# A minibinder against Burkholderiaceae MutS

The target was the DNA mismatch repair protein MutS from Burkholderiaceae, possibly just one domain of it.

Target sequence: MNYSYECSVCGNARPVTGECPFCNTLIAPLAHSDTDVINLELDGPTSEEALDQLTHYIRAASEAQIRALVVIHGYGSSGKGGNIRKKVREALEHNFFADRVSEYYHGEDLRHQSDLYRDVIKRRPGLKKHFKLFKEGNAGITLLMMHSLS

The site spanned two helical stretches of the target, Glu48 to Arg59 and Lys87 to His94, and the loop from Asn95 to Arg100. The binder had 93 residues.

Starting sequence: MKRFRRKGRRRNKKTLAFYYKFFEEKGFKPGMKAVKSIEEEGEIPLEDALALYRELREKYSKSEALSYIASLFIALLEDEEGFEEFEEEVERR

The two are predicted to dock like this:
């Protein structure tokens, strides 16, 4: 399956955010995986725009039952020096997304041989398909573990 | 008059500053007032939380506005049950 989300009403491939562009439903789409990746660096946003984008994405992903979200924010972009990373990690540190995000991990701590990496893969096996993104610790990403119903 | 009182003992000076700056950057004066009320009195009146909700609704959907307020209740008041009560008040209106 080459599509991440499909509309739960009309079945068309669609983005997770917003209403369905084909049938206008506000019902959350069906996700093909319980993990997802968002790249905040696309189209060169400011750190404030990136945080707004992430905020909307976290809500939409949560409603589509995503359980782990890999956030790509970079760390050494030209001209900005990792401002998106700084903004995102500051928001997480101050529990800005605490209604949807239960835990978060800095990508640089998620080396493939670390106990931490093995633990998060055990809890969310769907993250295995993102193996290359984690590298041997990737300071350009942050992993979000979404709230579970328990 | 209904009030939502901070339940934790932890001083949240850095978190209060983050939220104040966030609302200041967005121009959300009711949000700035709400943060000040929590900082100075350890609580927020229902009417101030509703004023923040109404300001957020001018720019955001109901679910987005409630998400911002949920984060405030969790991060600054440490009171998820209080948010549920606030959400019920919004639905009555």
């Amino acid at each position: 399956m080459n599509y991440s989300y499909e509309c739960s009403v009309c079945g068309n491939a669609r983005p997770v955010t917003g209403e369905c562009p084909f049938c206008n439903t506000l019902i959350a789409p069906l996700a093909h995986s319980d993990t997802d990746v968002i790249n905040l660096e696309l189209d060169g946003p400011t750190s404030e725009e990136a945080l707004d984008q992430l905020t909307h994405y976290i809500r939409a992903a949560s409603e589509a039952q995503i359980r782990a979200l890999v956030v790509i924010h970079g760390y050494g972009s030209s001209g900005k020096g990792g401002n998106i990373r700084k903004k995102v990690r500051e928001a997480l540190e101050h529990n800005f997304f605490a209604d949807r995000v239960s835990e978060y991990y800095h990508g640089e701590d998620l080396r493939h041989q670390s106990d931490l990496y093995r633990d998060v893969i055990k809890r969310r096996p769907g993250l295995k398909k993102h193996f290359k993104l984690f590298k041997e610790g990737n300071a350009g990403i942050t992993l979000l573990m979404m709230h579970s119903l328990s | 008059m209904k009030r939502f009182r901070r339940k934790g003992r932890r001083r949240n000076k850095k978190t209060l500053a983050f939220y104040y700056k966030f609302f200041e950057e967005k121009g959300f004066k009711p949000g700035m007032k709400a943060v000040k009320s929590i900082e100075e009195e350890g609580e927020i009146p229902l009417e101030d939380a509703l004023a923040l909700y109404r300001e957020l609704r001018e720019k955001y959907s109901k679910s987005e506005a409630l998400s911002y307020i949920a984060s405030l209740f969790i991060a600054l008041l440490e009171d998820e049950e209080g948010f549920e009560e606030f959400e019920e008040e919004v639905e009555r209106r």

Binder helix 1 lay against target His94 and Phe96, while helix 4 ran past target Arg59, Phe96 and Asp99. All structures described here, and the binding outcomes drawn from them, were computed rather than measured. Each mutant carried one mutation in the binder and was compared with the baseline, the best design up to that point.

## Helices 1 and 4 across the site

Carrying p.Phe18Asn, the binder was predicted to attach less firmly. Phe18, in helix 1, had rested against target Glu90, Ala91, His94 and Phe96, whereas the mutant could not be placed reliably on the target. The small, polar asparagine probably could not cover the surface that the ring had buried.

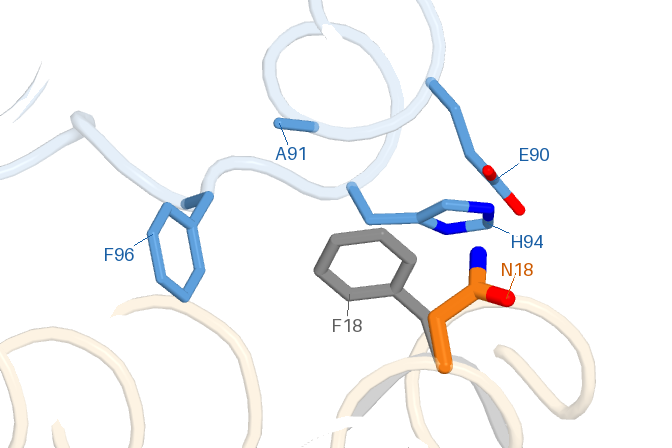
The p.Phe18Asn mutant laid onto the baseline pose, with the old side chain in gray, the new one in orange and target Glu90, Ala91, His94 and Phe96 in blue. Throughout, dashed lines are the polar contacts of just the one model drawn; only those that persist from model to model count as bonds in the text.

With p.Glu64Arg, predicted binding weakened. Glu64, in helix 4, had hydrogen-bonded to target His56 and leaned on Arg59, and the mutant had no dependable docked position. Reversing the charge put one arginine beside another, which may have caused repulsion as well as costing the hydrogen bond.

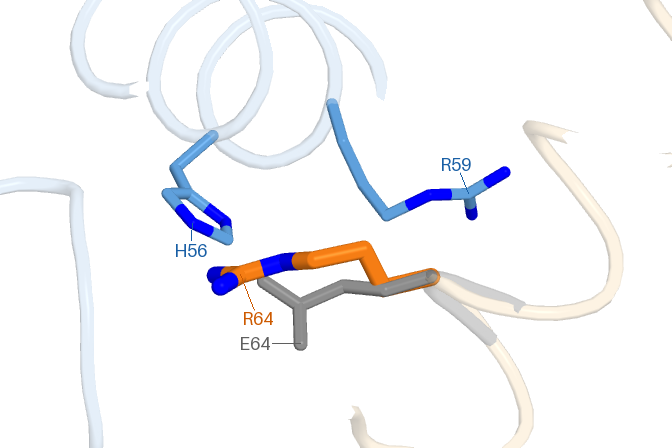
The p.Glu64Arg mutant laid onto the baseline pose, near target His56 and Arg59.

The p.Thr15Asp mutant was expected to bind less tightly than the baseline. Thr15, in helix 1, had both hydrogen-bonded to target His94 and nestled against it. With aspartate, the placement of the binder became uncertain. Aspartate lacks threonine's hydroxyl and methyl groups, and its charge is costly to bury, so it was plausibly a poor partner for the histidine.

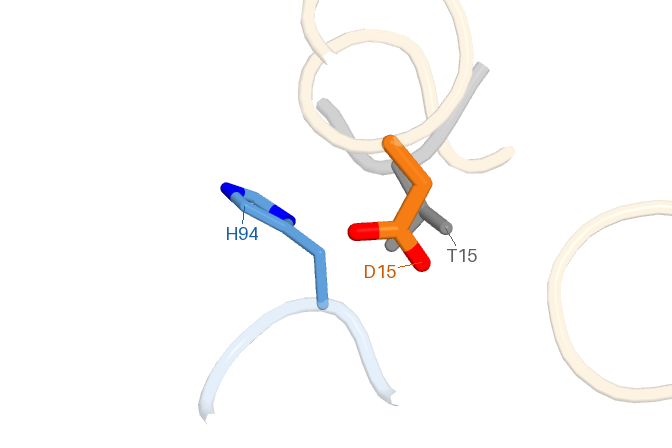
Binder p.Thr15Asp beside target His94.

Carrying p.Tyr19Gln, the binder had a looser predicted hold on the target. Tyr19, in helix 1, had lain against target Phe96, but no convincing complex emerged with glutamine. A flexible amide was likely a poor substitute for an aromatic ring next to that hydrophobic side chain.

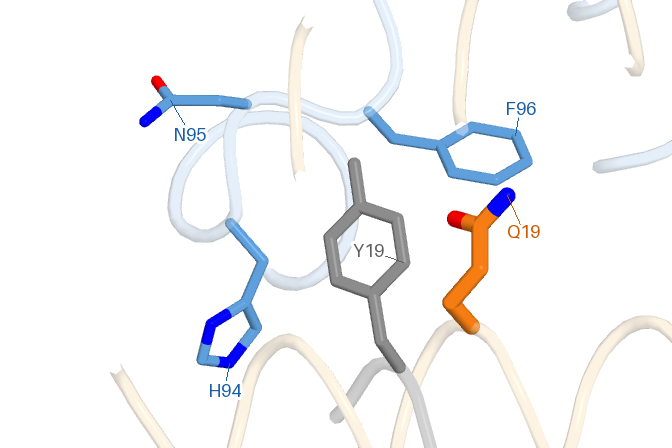
Binder p.Tyr19Gln with target His94, Asn95 and Phe96.

With p.Ser67Trp, modelled binding declined. Ser67, in helix 4, had hydrogen-bonded to target Arg59 and Asp99 and sat close against the arginine. The mutant found no well-defined position, perhaps because the bulky indole removed the hydroxyl and crowded the space between the two charged residues.

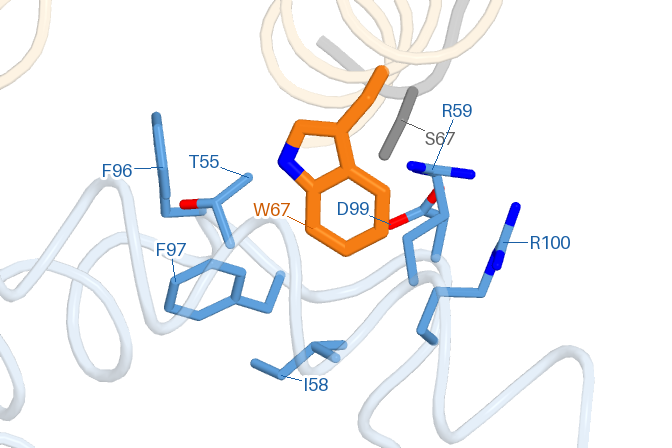
Binder p.Ser67Trp among target Thr55, Ile58, Arg59, Phe96, Phe97, Asp99 and Arg100.

## The target loop and the helix before it

The p.Tyr19Trp mutant was predicted to bind much more tightly than the baseline. Tryptophan kept the tyrosine's contact with target Phe96 and added a hydrogen bond to the backbone of His94, presumably through its indole NH. In helix 4, binder Ser71 gained hydrogen bonds to the backbone of target Ala98 and Asp99, and binder Ala75 came to rest on target Asn95. The larger ring thus seemed to seat both helices better against the loop. This mutant became the baseline.

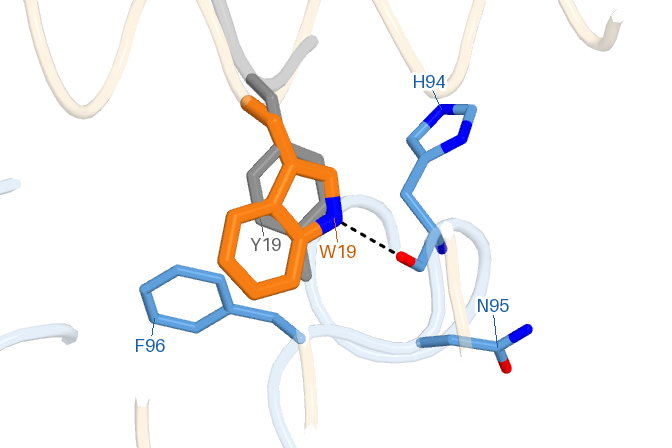
Binder p.Tyr19Trp with target His94, Asn95 and Phe96.

Carrying p.Ser67Ala, the binder was expected to attach far less firmly. In the new baseline, Ser67 hydrogen-bonded to target Asp99, whereas alanine only grazed Asp99 and Arg100. Binder Ser71 also lost its bond to the backbone of target Ala98. Since alanine is serine without the hydroxyl, that group probably helped hold helix 4 on the loop, and small size alone was not enough.

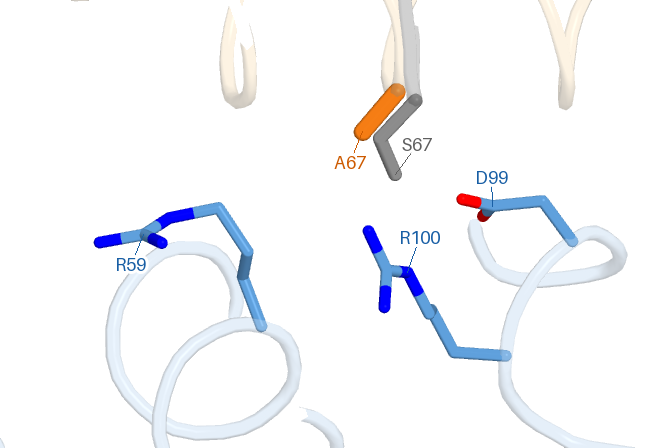
Binder p.Ser67Ala near target Arg59, Asp99 and Arg100.

With p.Phe18Tyr, predicted binding improved. Tyrosine touched the same target residues as phenylalanine had: Glu90, Ala91, His94 and Phe96. The added hydroxyl may have suited the partly polar surroundings, but no new hydrogen bond appeared to account for the gain. Tyr18 joined Trp19 in the baseline.

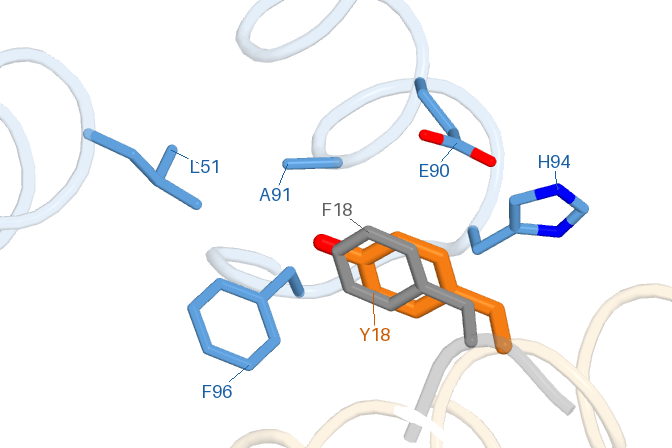
Binder p.Phe18Tyr with target Leu51, Glu90, Ala91, His94 and Phe96.

## Helix 2

The p.Pro30Phe mutant was computed to bind more tightly than the baseline. Neither residue at this helix 2 position made lasting contact with the target, and the only change at the interface was that binder Ser67 no longer leaned on target Arg59. The contacts therefore did not explain the result. Proline restricts the backbone, so replacing it may have altered the binder's own fold. Phe30 was carried forward with Tyr18 and Trp19.

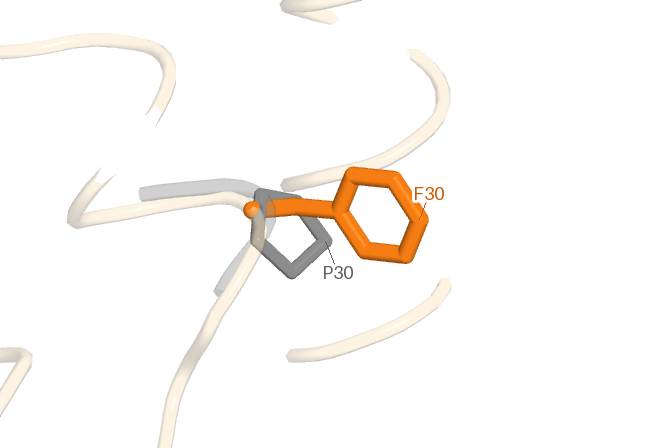
Binder p.Pro30Phe, with no target residue close enough to be drawn.

## The contact faces of helices 4 and 1

Carrying p.Ser67His, the binder was predicted to attach much less firmly. Histidine kept the serine's hydrogen bond to target Asp99 and also pressed against Asp99 and Arg100. Elsewhere, binder Glu25 came close to target Glu48, another negative charge. The larger side chain may have shifted the binder, suggesting that a bond to Asp99 helped only if the residue making it also fitted.

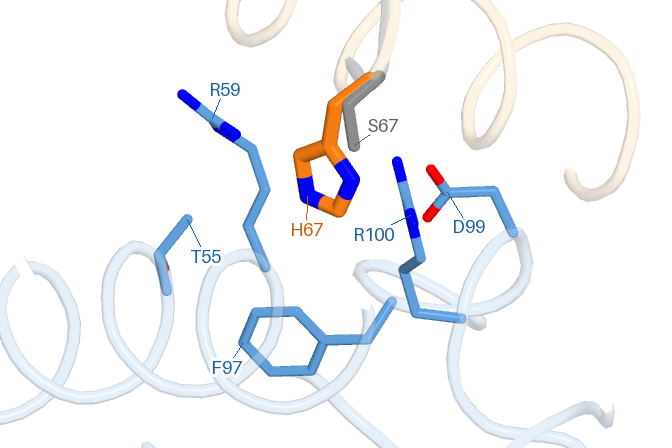
Binder p.Ser67His among target Thr55, Arg59, Phe97, Asp99 and Arg100.

With p.Tyr18Ile, modelled binding weakened sharply. The tyrosine had spanned target Glu90, Ala91, His94 and Phe96, and isoleucine left the binder without a reliable placement. Isoleucine is hydrophobic but short and branched, so this patch apparently needed the reach and flat face of a ring.

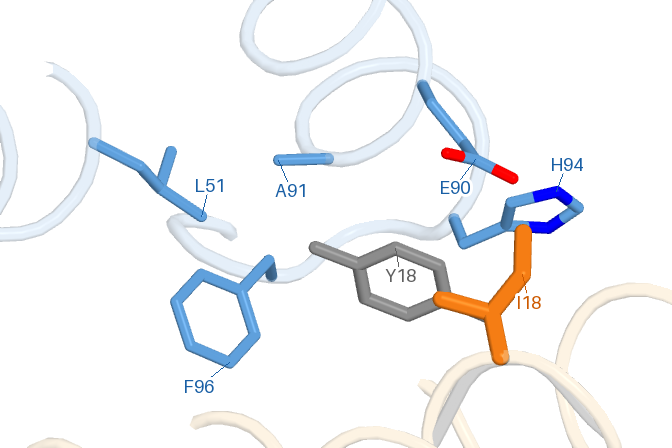
The p.Tyr18Ile mutant laid onto the baseline pose, near target Leu51, Glu90, Ala91, His94 and Phe96.

The p.Thr15Lys mutant was expected to bind far less tightly than the baseline. Lysine still lay against target His94 but lost the threonine's hydrogen bond. As aspartate had also lowered predicted binding here, a compact, neutral hydroxyl side chain seemed to suit the histidine better than either charge.

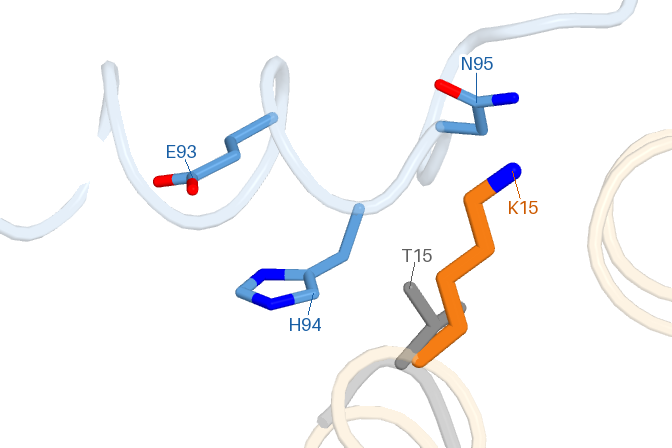
Binder p.Thr15Lys near target Glu93, His94 and Asn95.

Carrying p.Ser67Trp, this time alongside Tyr18, Trp19 and Phe30, the binder had a much looser predicted hold. The serine's hydrogen bond to target Asp99 gave way to an uncertain docking. The changes elsewhere had evidently not made room for tryptophan.

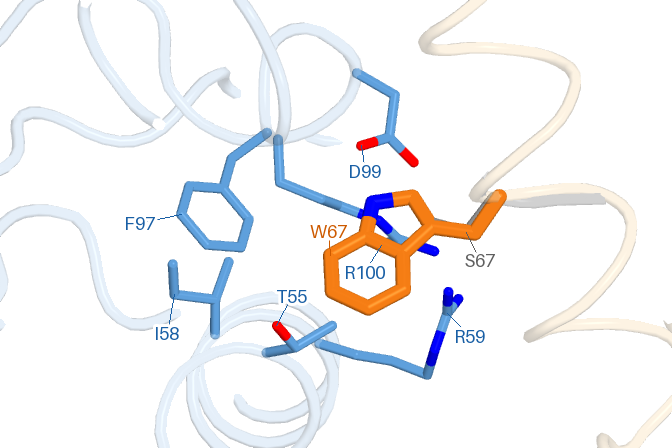
The p.Ser67Trp mutant laid onto the baseline pose, among target Thr55, Ile58, Arg59, Phe97, Asp99 and Arg100.

With p.Tyr18Gln, computed binding fell steeply. The ring had covered target Glu90, Ala91, His94 and Phe96, while the glutamine mutant could not be docked with any certainty. Glutamine is longer than asparagine and polar like tyrosine's tip, yet neither property appeared to replace the aromatic surface.

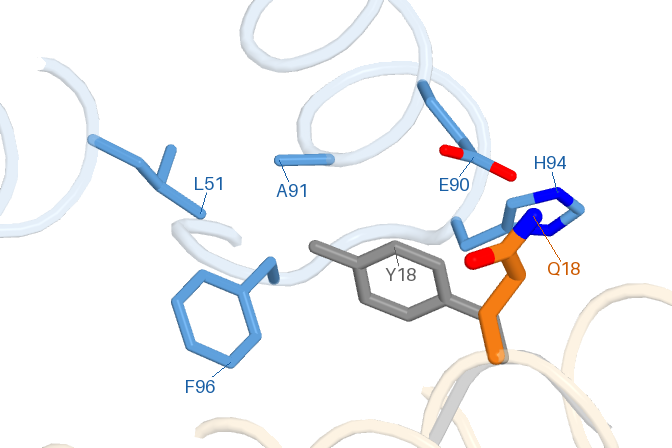
The p.Tyr18Gln mutant laid onto the baseline pose, near target Leu51, Glu90, Ala91, His94 and Phe96.

The p.Ala75Val mutant was predicted to bind much less tightly than the baseline. Ala75, in helix 4, had sat against target Asn95, and valine gave no trustworthy complex. Its extra methyl groups may have crowded the loop, although valine's lower preference for helices could also have contributed.

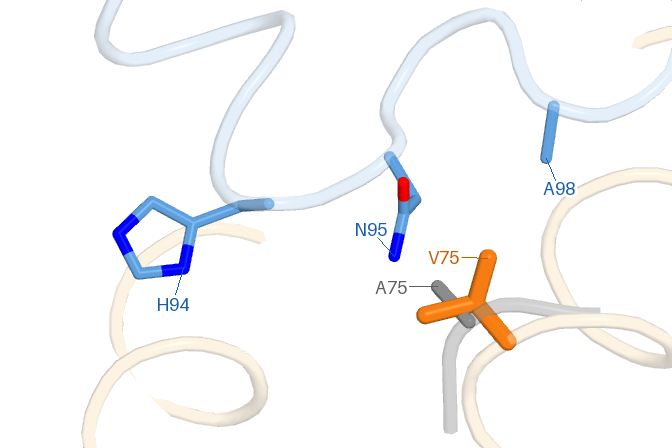
Binder p.Ala75Val near target His94, Asn95 and Ala98.

## The whole interface

The best design combined p.Phe18Tyr, p.Tyr19Trp and p.Pro30Phe. Its interface was modelled with confidence, and its predicted binding was far stronger than that of the starting design.

Final sequence: MKRFRRKGRRRNKKTLAYWYKFFEEKGFKFGMKAVKSIEEEGEIPLEDALALYRELREKYSKSEALSYIASLFIALLEDEEGFEEFEEEVERR

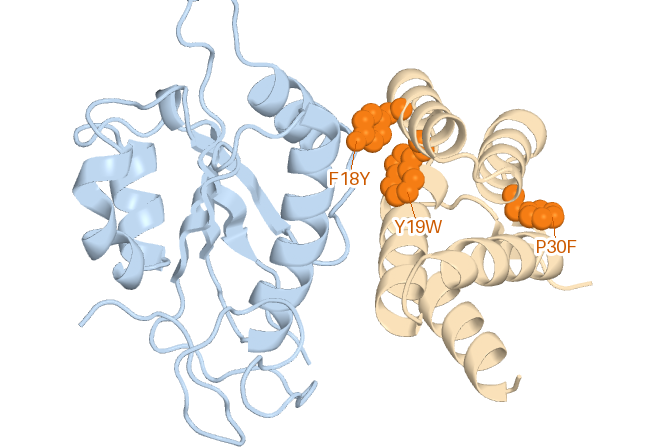
The final complex, with the target in pale blue, the binder in pale orange and the side chains that differ from the start as orange spheres.

The predictions favored aromatic rings around target His94 and Phe96. Binder position 18 did best with tyrosine, and position 19 with tryptophan, which also bonded to the target backbone. Binder Phe22 and Tyr68 touched Phe96 too, but were never varied. Away from the interface, phenylalanine was preferred to proline at position 30, for reasons that remained unclear.

Around the rings, the predictions favored compact side chains: binder Thr15 bonding to target His94, Ser67 bonding to Asp99, and Ala75 against Asn95. Binder Glu64 suited target His56 and Arg59. Binder Ser71 bonded to the loop backbone and Lys26 formed salt bridges with target Glu48 and Asp52, though neither was mutated. The changes to avoid, on these predictions, were losing the ring at 18 or 19, placing a charge at 15, reversing the charge at 64, removing the hydroxyl at 67, and adding bulk at 67 or 75.